Researcher: The target is a bacterial lipoyl-binding domain-containing protein, possibly just one domain of it. The site combines exposed strands with neighbouring loops, one carrying two consecutive prolines. The binder is a nanobody, numbered sequentially rather than by an antibody scheme.

Target: MRYNIEIPPTADGALEVTVVSWIKETGAQVSKGQELAEATTEKITLYVTSPADGTLSEIVVKAGSKVKVGTVIGVIDGD

Starting nanobody: EVQLLESGGGLVQAGDSLRLSCAASGRTFSIDINGWFRQAPGKEREFVAAINVGDGSTYYADSVKGRFTISRDNAKNTVYLQMNSLKPEDTAIYYCAAYTYERVGDRVRLPVDRYWGQGTQVTVSS

Predicted complex (target, then binder):
């Protein structure tokens, strides 16, 4: 089962985030709720979490990119 | 577990207004953010609006600012989207979403949980 990693509506109202770094690499085994990427909105550090148990199969948005809320930044191939 | 049920969609003419409702049931006391997304045929789902349940602050996509208003009735666990001055390009299935997060200082884990409604169709004819 494939699950998209989407930038969620932020706690501080920002409409865009900058992806600072990926905590996991393509191929890593991950658990639901595990932190996958660090992003920032200038006020907060947002740790975007995995929607499912599985493997991080694709990084769609590289570190350094500024993207809107709702953007798919990666893909989990679910267990 | 939280369940979300949208209502209020329909067929209207350009310039009309509609109000969407999203009733939440189950473990609703933990919801931190409510949101609306939409998906037009052949397009990706896009963000429309969100409200922070705690402080009531609201956030809108540029395409709907000034026309749409998100609000929440905490007693009813219901979030609303008031859509004014509707345009044909607003035609989509509208989805309600609910999110929880964890925060320690400036660090936010989001989402801890995420819930989607089934969607309600809004069609705006010219």
């Amino acid at each position: 089962m494939r699950y998209n990693i989407e930038i969620p509506p932020t706690a501080d109202g920002a409409l865009e985030v900058t992806v600072v770094s990926w905590i996991k690499e393509t191929g890593a085994q991950v658990s639901k709720g595990q932190e996958l990427a660090e992003a920032t909105t200038e006020k907060i550090t947002l740790y975007v979490t995995s929607p499912a148990d599985g493997t991080l199969s694709e990084i769609v948005v590289k570190a350094g990119s500024k993207v809107k809320v709702g953007t798919v930044i990666g893909v989990i191939d679910g267990d | 577990e939280v369940q979300l049920l949208e209502s209020g969609g329909g067929l209207v003419q350009a310039g009309d207004s509609l109000r969407l409702s999203c009733a939440a049931s189950g473990r609703t006391f933990s919801i931190d953010i409510n949101g609306w997304f939409r998906q037009a045929p052949g397009k990706e789902r896009e963000f429309v609006a969100a409200i922070n349940v705690g402080d009531g602050s609201t956030y809108y996509a540029d395409s709907v600012k000034g026309r749409f208003t998100i609000s929440r009735d905490n007693a009813k666990n219901t979030v609303y989207l008031q859509m004014n001055s509707l345009k044909p390009e607003d035609t989509a299935i509208y989805y309600c979403a609910a999110y929880t997060y964890e925060r320690v200082g400036d660090r936010v884990r989001l989402p801890v949980d995420r819930y989607w409604g089934q969607g309600t169709q809004v069609t705006v004819s010219s």

Modeller: Every structure and outcome here is computed, with no laboratory measurement behind it. The nanobody's CDR3 pairs backbone to backbone with the target strand from Thr45 to Tyr47, while side chains from its framework and all three CDRs gather around the target's Pro8 to Ala11 loop.

Researcher: I'm considering isoleucine 33 to valine in CDR1, where the isoleucine rests on target Pro9. Does that bind better or worse than the parent sequence?

Modeller: Worse; predicted binding drops. The valine still reaches Pro9 and adds target Ala11, so the contacts don't explain the loss.

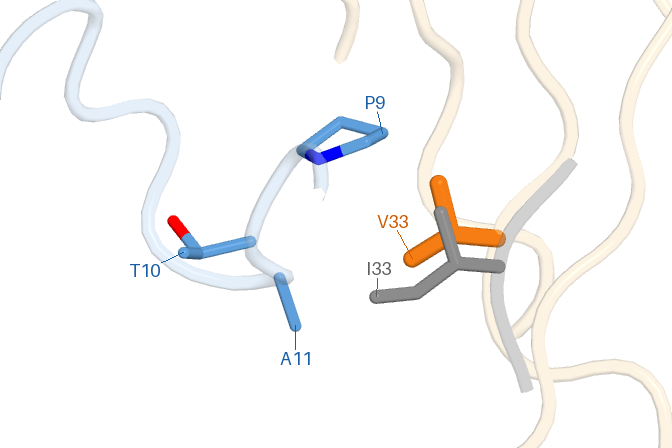
Isoleucine 33 to valine beside target Pro9, Thr10 and Ala11, with the old side chain gray, the new one orange and target residues blue. Each close-up shows one of several predicted models, with close polar atoms joined by dashes; only those that persist from model to model count as bonds in the text.

Researcher: In CDR3, Tyr101 touches target Ala11, while Arg109 forms a salt bridge with target Glu35, hydrogen-bonds to Gly33's backbone and meets Thr49. With tyrosine 101 to arginine and arginine 109 to tyrosine, is the binder stronger or weaker?

Modeller: Much weaker in the prediction, with no reliable placement on the target. Moving the positive charge away from Glu35 may hurt, as may losing the ring at 101; their effects can't be separated.

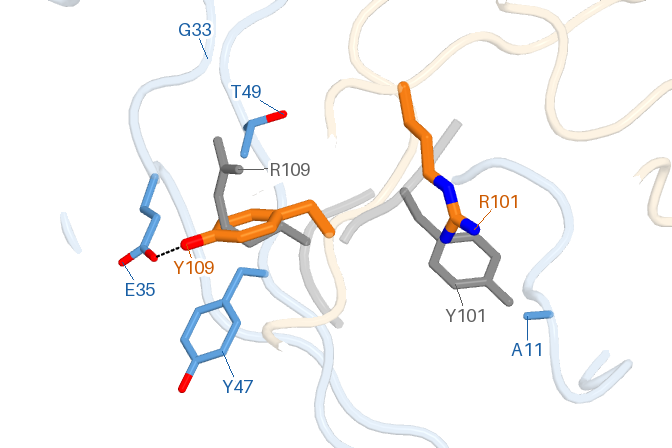
Arginine 109 to tyrosine and tyrosine 101 to arginine, with target Ala11, Gly33, Glu35, Tyr47 and Thr49.

Researcher: Which describes valine 108 to threonine with leucine 110 to methionine, stronger or weaker?

Modeller: Both positions pair with the target strand, with binder Val108 also lying against target Ile44, and Leu110 against Pro8, Thr10 and Leu46. The variant is a weaker binder as modelled. Thr108 lacks the Ile44 contact, and the binder's backbone bonds to target Thr45 disappear, although Met110 adds one to Thr49. A polar threonine may suit this greasy patch poorly.

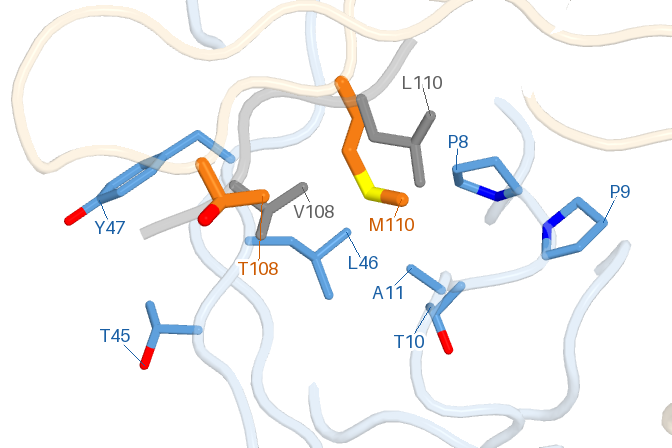
Leucine 110 to methionine and valine 108 to threonine, near target Pro8, Thr45, Leu46 and Tyr47.

Researcher: Binder Asn52 hydrogen-bonds to target Ala11's backbone, and binder Tyr99 covers both prolines. Would asparagine 52 to aspartate with tyrosine 99 to asparagine improve our hit?

Modeller: No, it's a large predicted setback, leaving no dependable complex. Aspartate lacks asparagine's hydrogen-bond donor, and Asn99 offers no ring for the prolines to stack on. Either could matter.

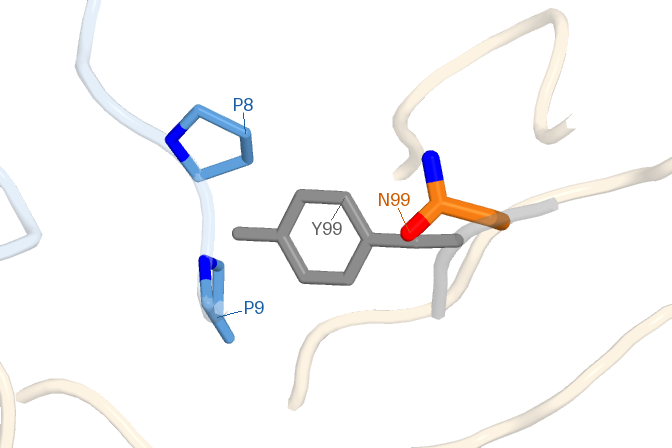
Tyrosine 99 to asparagine, laid onto the parent's pose, beside target Pro8 and Pro9.

Researcher: Assess asparagine 52 to tyrosine, tyrosine 101 to phenylalanine and leucine 110 to glutamine. The first two residues contact target Ala11, and the leucine meets Pro8, Thr10 and Leu46.

Modeller: The variant is expected to lose a great deal of affinity, and its position on the target is uncertain. A bulky ring at 52 might crowd the loop, or a polar amide at 110 might sit badly among nonpolar neighbours.

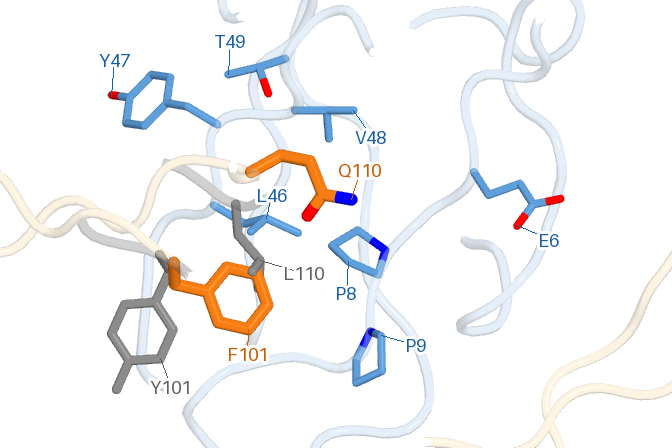
Leucine 110 to glutamine and tyrosine 101 to phenylalanine, with target Pro8, Pro9 and Leu46 to Thr49.

Researcher: Do tyrosine 101 to asparagine, arginine 109 to serine and leucine 110 to aspartate make a better binder? The old residues touch target Ala11, Glu35 and Leu46 respectively, among others.

Modeller: No, a far worse one by prediction, without a trustworthy docking. Three large side chains become small and polar, and aspartate plausibly pays for burying a charge beside the target's Pro8 and Leu46.

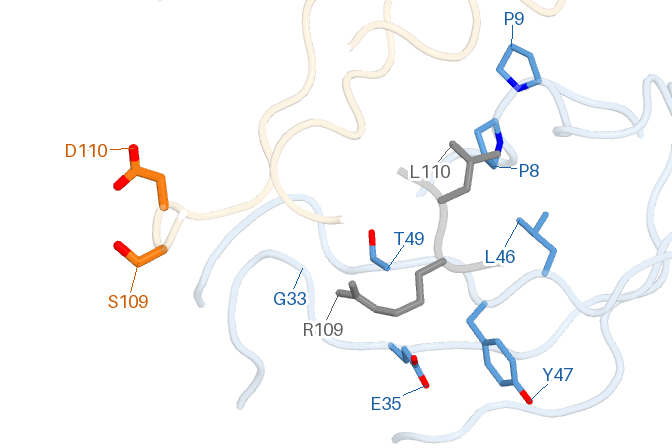
Leucine 110 to aspartate and arginine 109 to serine, laid onto the parent's pose, near target Pro8, Glu35, Leu46 and Tyr47.

Researcher: Should I order isoleucine 33 to valine, asparagine 52 to tyrosine and aspartate 106 to tryptophan? The first two hold the target's proline loop, and Asp106 pairs with target Thr45.

Modeller: Predicted binding drops sharply, and no convincing arrangement emerges. Both variants carrying Tyr52 fare this way, which suggests limited room there, though neither isolates it.

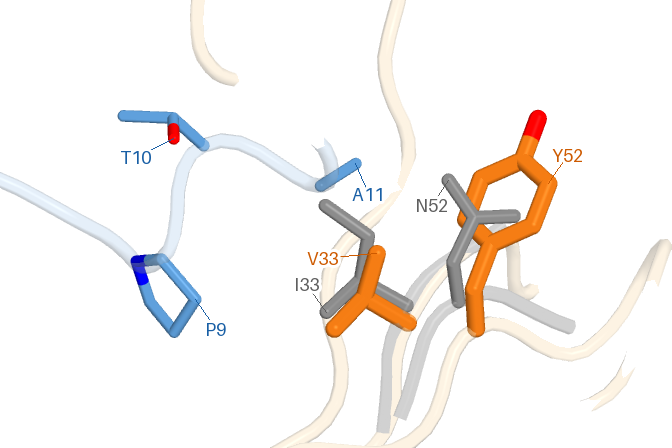
Asparagine 52 to tyrosine and isoleucine 33 to valine, beside target Pro9, Thr10 and Ala11.

Researcher: Take arginine 109 to tyrosine, leucine 110 to glycine and arginine 114 to glutamine. The arginines form salt bridges with target Glu35 and Glu6 respectively, and the leucine sits against Pro8, Thr10 and Leu46. Stronger or weaker?

Modeller: Stronger, the prediction says, so this becomes the parent sequence. Binder Tyr109 lies against target Glu35 and Tyr47, Gly110 makes backbone bonds to both Tyr47 and Thr49, and Gln114 has no lasting contact. Binder Ile33 now reaches target Thr10 and Ala11 too. Removing the leucine may let the strands and loop settle closer, outweighing the lost salt bridges, but no single substitution can take the credit.

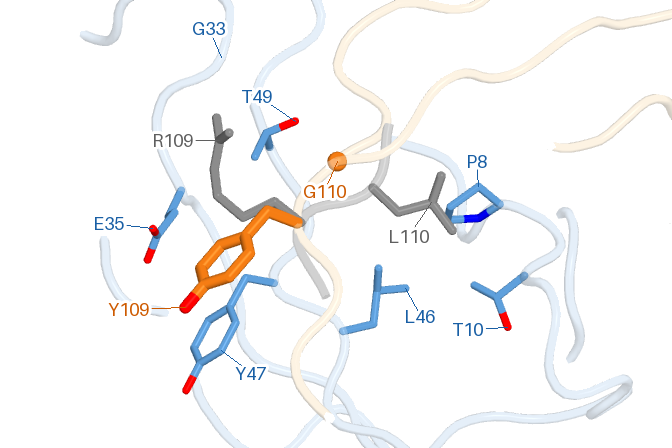
Leucine 110 to glycine and arginine 109 to tyrosine, with target Pro8, Glu35, Leu46, Tyr47 and Thr49.

Researcher: In this parent, Ile33 spans target Pro9 to Ala11, and Val108 touches target Ile44 and Leu46. Is isoleucine 33 to tyrosine with valine 108 to tryptophan the stronger or weaker binder?

Modeller: A far weaker one, as computed. Tyr33 adds a hydrogen bond to target Ala11's backbone and Trp108 also reaches Ala11, but binder Tyr59 loses target Pro9 and Leu15. The large rings may push the loop out of its seat.

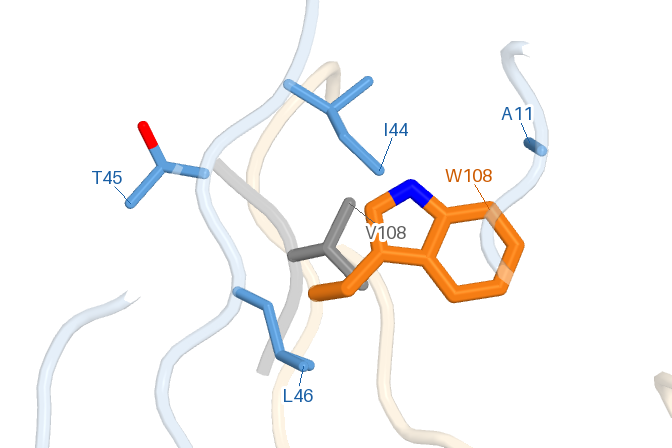
Valine 108 to tryptophan, with target Ala11, Ile44, Thr45 and Leu46.

Researcher: Binder Tyr99 covers both prolines, and Tyr101 now touches target Pro8 and hydrogen-bonds to Pro9's backbone. Would swapping in tyrosine 99 to phenylalanine and tyrosine 101 to aspartate be an improvement?

Modeller: No, a predicted setback. Phe99 keeps only Pro9, and Asp101 just grazes target Ala11. A new salt bridge from binder Arg103 to target Asp12 apparently can't make up for the thinner cover over the prolines.

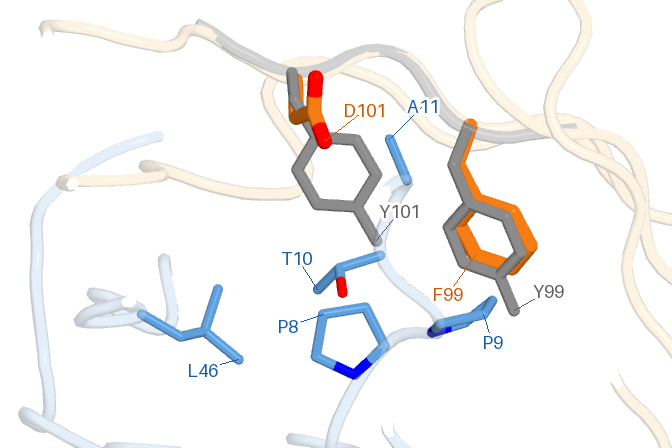
Tyrosine 101 to aspartate and tyrosine 99 to phenylalanine, with target Pro8 to Ala11 and Leu46.

Researcher: Is isoleucine 33 to phenylalanine alone likely to gain or lose affinity? The isoleucine contacts target Pro9, Thr10 and Ala11.

Modeller: It's expected to lose heavily. Phe33 misses Pro9, and binder Tyr59 loses both Pro9 and its hydrogen bond to target Thr10's backbone. As with tyrosine, a ring here seems too large and disturbs the neighbouring CDR2.

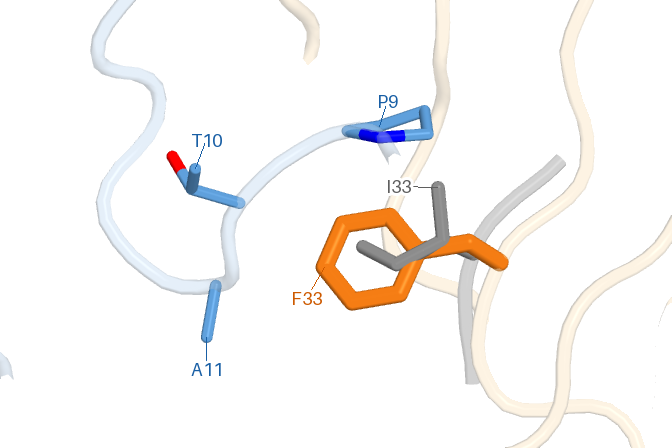
Isoleucine 33 to phenylalanine, beside target Pro9, Thr10 and Ala11.

Researcher: Does isoleucine 33 to valine, against those same loop residues, make the current parent a better binder?

Modeller: Yes, in the prediction it does, and it's carried forward. Val33 keeps all those contacts, and binder Asn52 now touches target Ala11 and hydrogen-bonds to its backbone. This substitution hurt the starting design, so its value depends on context. Perhaps the smaller side chain helps only once the altered CDR3 brings the loop closer.

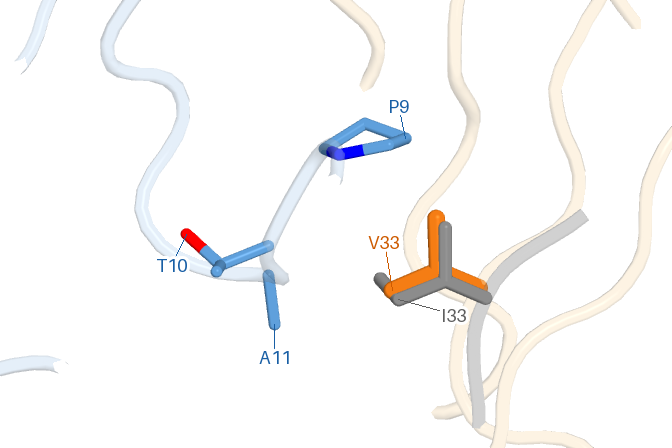
Isoleucine 33 to valine in the current parent, with target Pro9, Thr10 and Ala11.

Researcher: Binder Arg103 only brushes target Ile44, and binder Val112 only brushes target Lys32. Does arginine 103 to serine with valine 112 to leucine bind better or worse?

Modeller: Better; predicted binding improves, and both substitutions join the parent sequence. Ser103 makes no consistent contact, and Leu112 merely skims target Lys32 and Thr49. The contacts don't account for the gain.

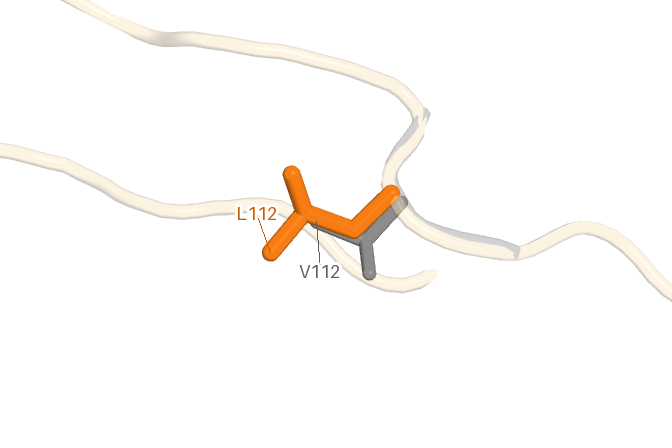
Valine 112 to leucine, with no target residue close enough to be drawn.

Researcher: Binder Asp106 pairs through its backbone with target Thr45. Would you call aspartate 106 to serine stronger or weaker?

Modeller: Neither; the modelled binding is comparable, so the parent stays. Serine keeps the same bond, which presumably depends little on the side chain.

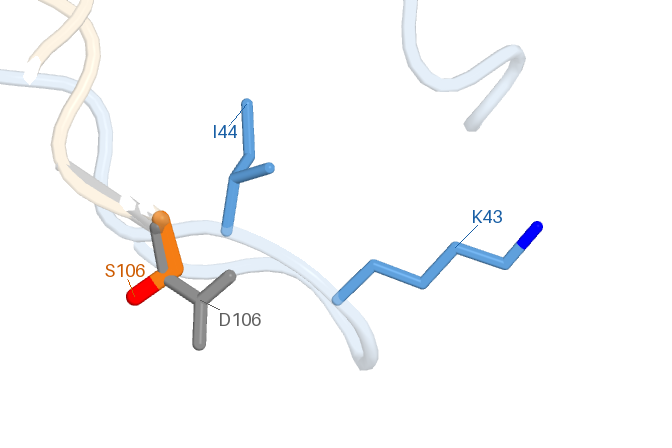
Aspartate 106 to serine, near target Lys43 and Ile44.

Researcher: Combine aspartate 106 to serine with valine 108 to glutamate and tyrosine 109 to arginine. Val108 lies against target Ile44 and Leu46, and Tyr109 against Glu35 and Tyr47. Which describes this variant, stronger or weaker?

Modeller: A much weaker binder, by prediction. The strand pairing survives, and Arg109 hydrogen-bonds to target Gly33's backbone but forms no salt bridge with Glu35. Binder Val33, Asn52 and Tyr59 each lose some packing against the loop. Since Ser106 alone was neutral, suspicion falls on the other two, particularly glutamate's charge on a hydrophobic patch.

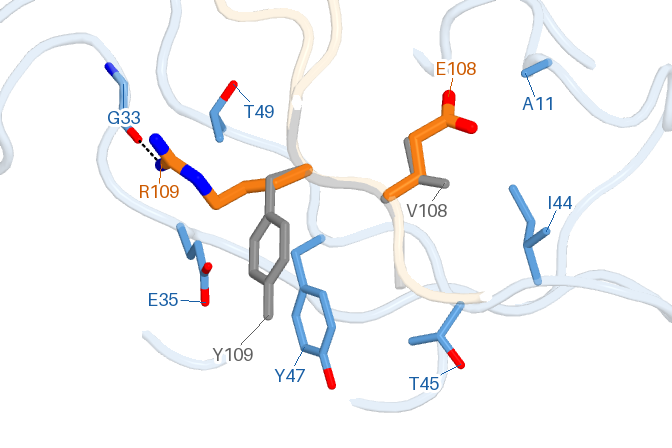
Valine 108 to glutamate and tyrosine 109 to arginine, near target Gly33, Glu35, Ile44, Thr45 and Tyr47.

Researcher: Would tyrosine 59 to phenylalanine, aspartate 106 to arginine and tyrosine 109 to tryptophan improve our hit?

Modeller: Binder Tyr59 touches target Pro9, Gly13 and Leu15 and hydrogen-bonds to Thr10's backbone; Asp106 pairs with Thr45, and Tyr109 meets Glu35 and Tyr47. The change is predicted to be lateral, so it isn't kept. Phe59 loses the hydrogen bond and Leu15, while Arg106 bonds to the backbone of target Glu42 and Lys43, and Trp109 bonds to Glu35. Gains and losses may cancel.

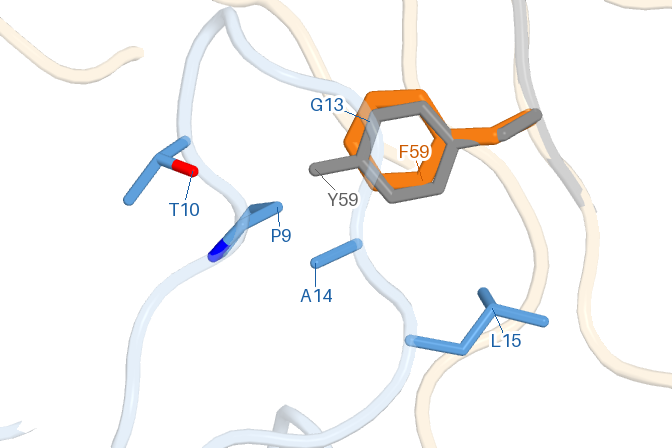
Tyrosine 59 to phenylalanine, with target Pro9, Thr10, Gly13, Ala14 and Leu15.

Researcher: Which design is best overall?

Modeller: The one carrying Val33, Ser103, Tyr109, Gly110, Leu112 and Gln114. Its modelled interface is confident, and it is predicted to bind far better than the start.

Final nanobody: EVQLLESGGGLVQAGDSLRLSCAASGRTFSIDVNGWFRQAPGKEREFVAAINVGDGSTYYADSVKGRFTISRDNAKNTVYLQMNSLKPEDTAIYYCAAYTYESVGDRVYGPLDQYWGQGTQVTVSS

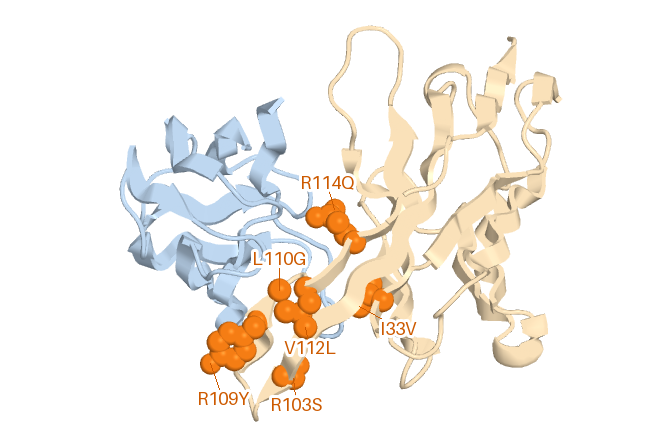
The final complex, with the target pale blue, the binder pale orange and side chains that differ from the start as orange spheres.

Researcher: What does this target want from a binder?

Modeller: The predictions favor a paired strand and a snugly held proline loop. Binder positions 106, 108, 110 and 111 supply backbone bonds to target Thr45, Tyr47 and Thr49. Position 106 tolerates different side chains, 108 suits a compact hydrophobic one against target Ile44 and Leu46, and glycine at 110 works alongside an aromatic at 109.

Around target Pro8 and Pro9, they favor the binder's aromatic Phe37, Phe47, Tyr59, Tyr99 and Tyr101, with a small aliphatic residue at 33 and asparagine at 52 bonding to target Ala11. Binder Arg45 and Asp113 add salt bridges to target Glu6 and Lys32, though neither was varied.

They argue against rings at binder position 33. Less certainly, because these came in combinations, they also disfavor bulk at 52 or 108, polar or charged side chains at 108 or 110, and giving up the rings at 99 and 101.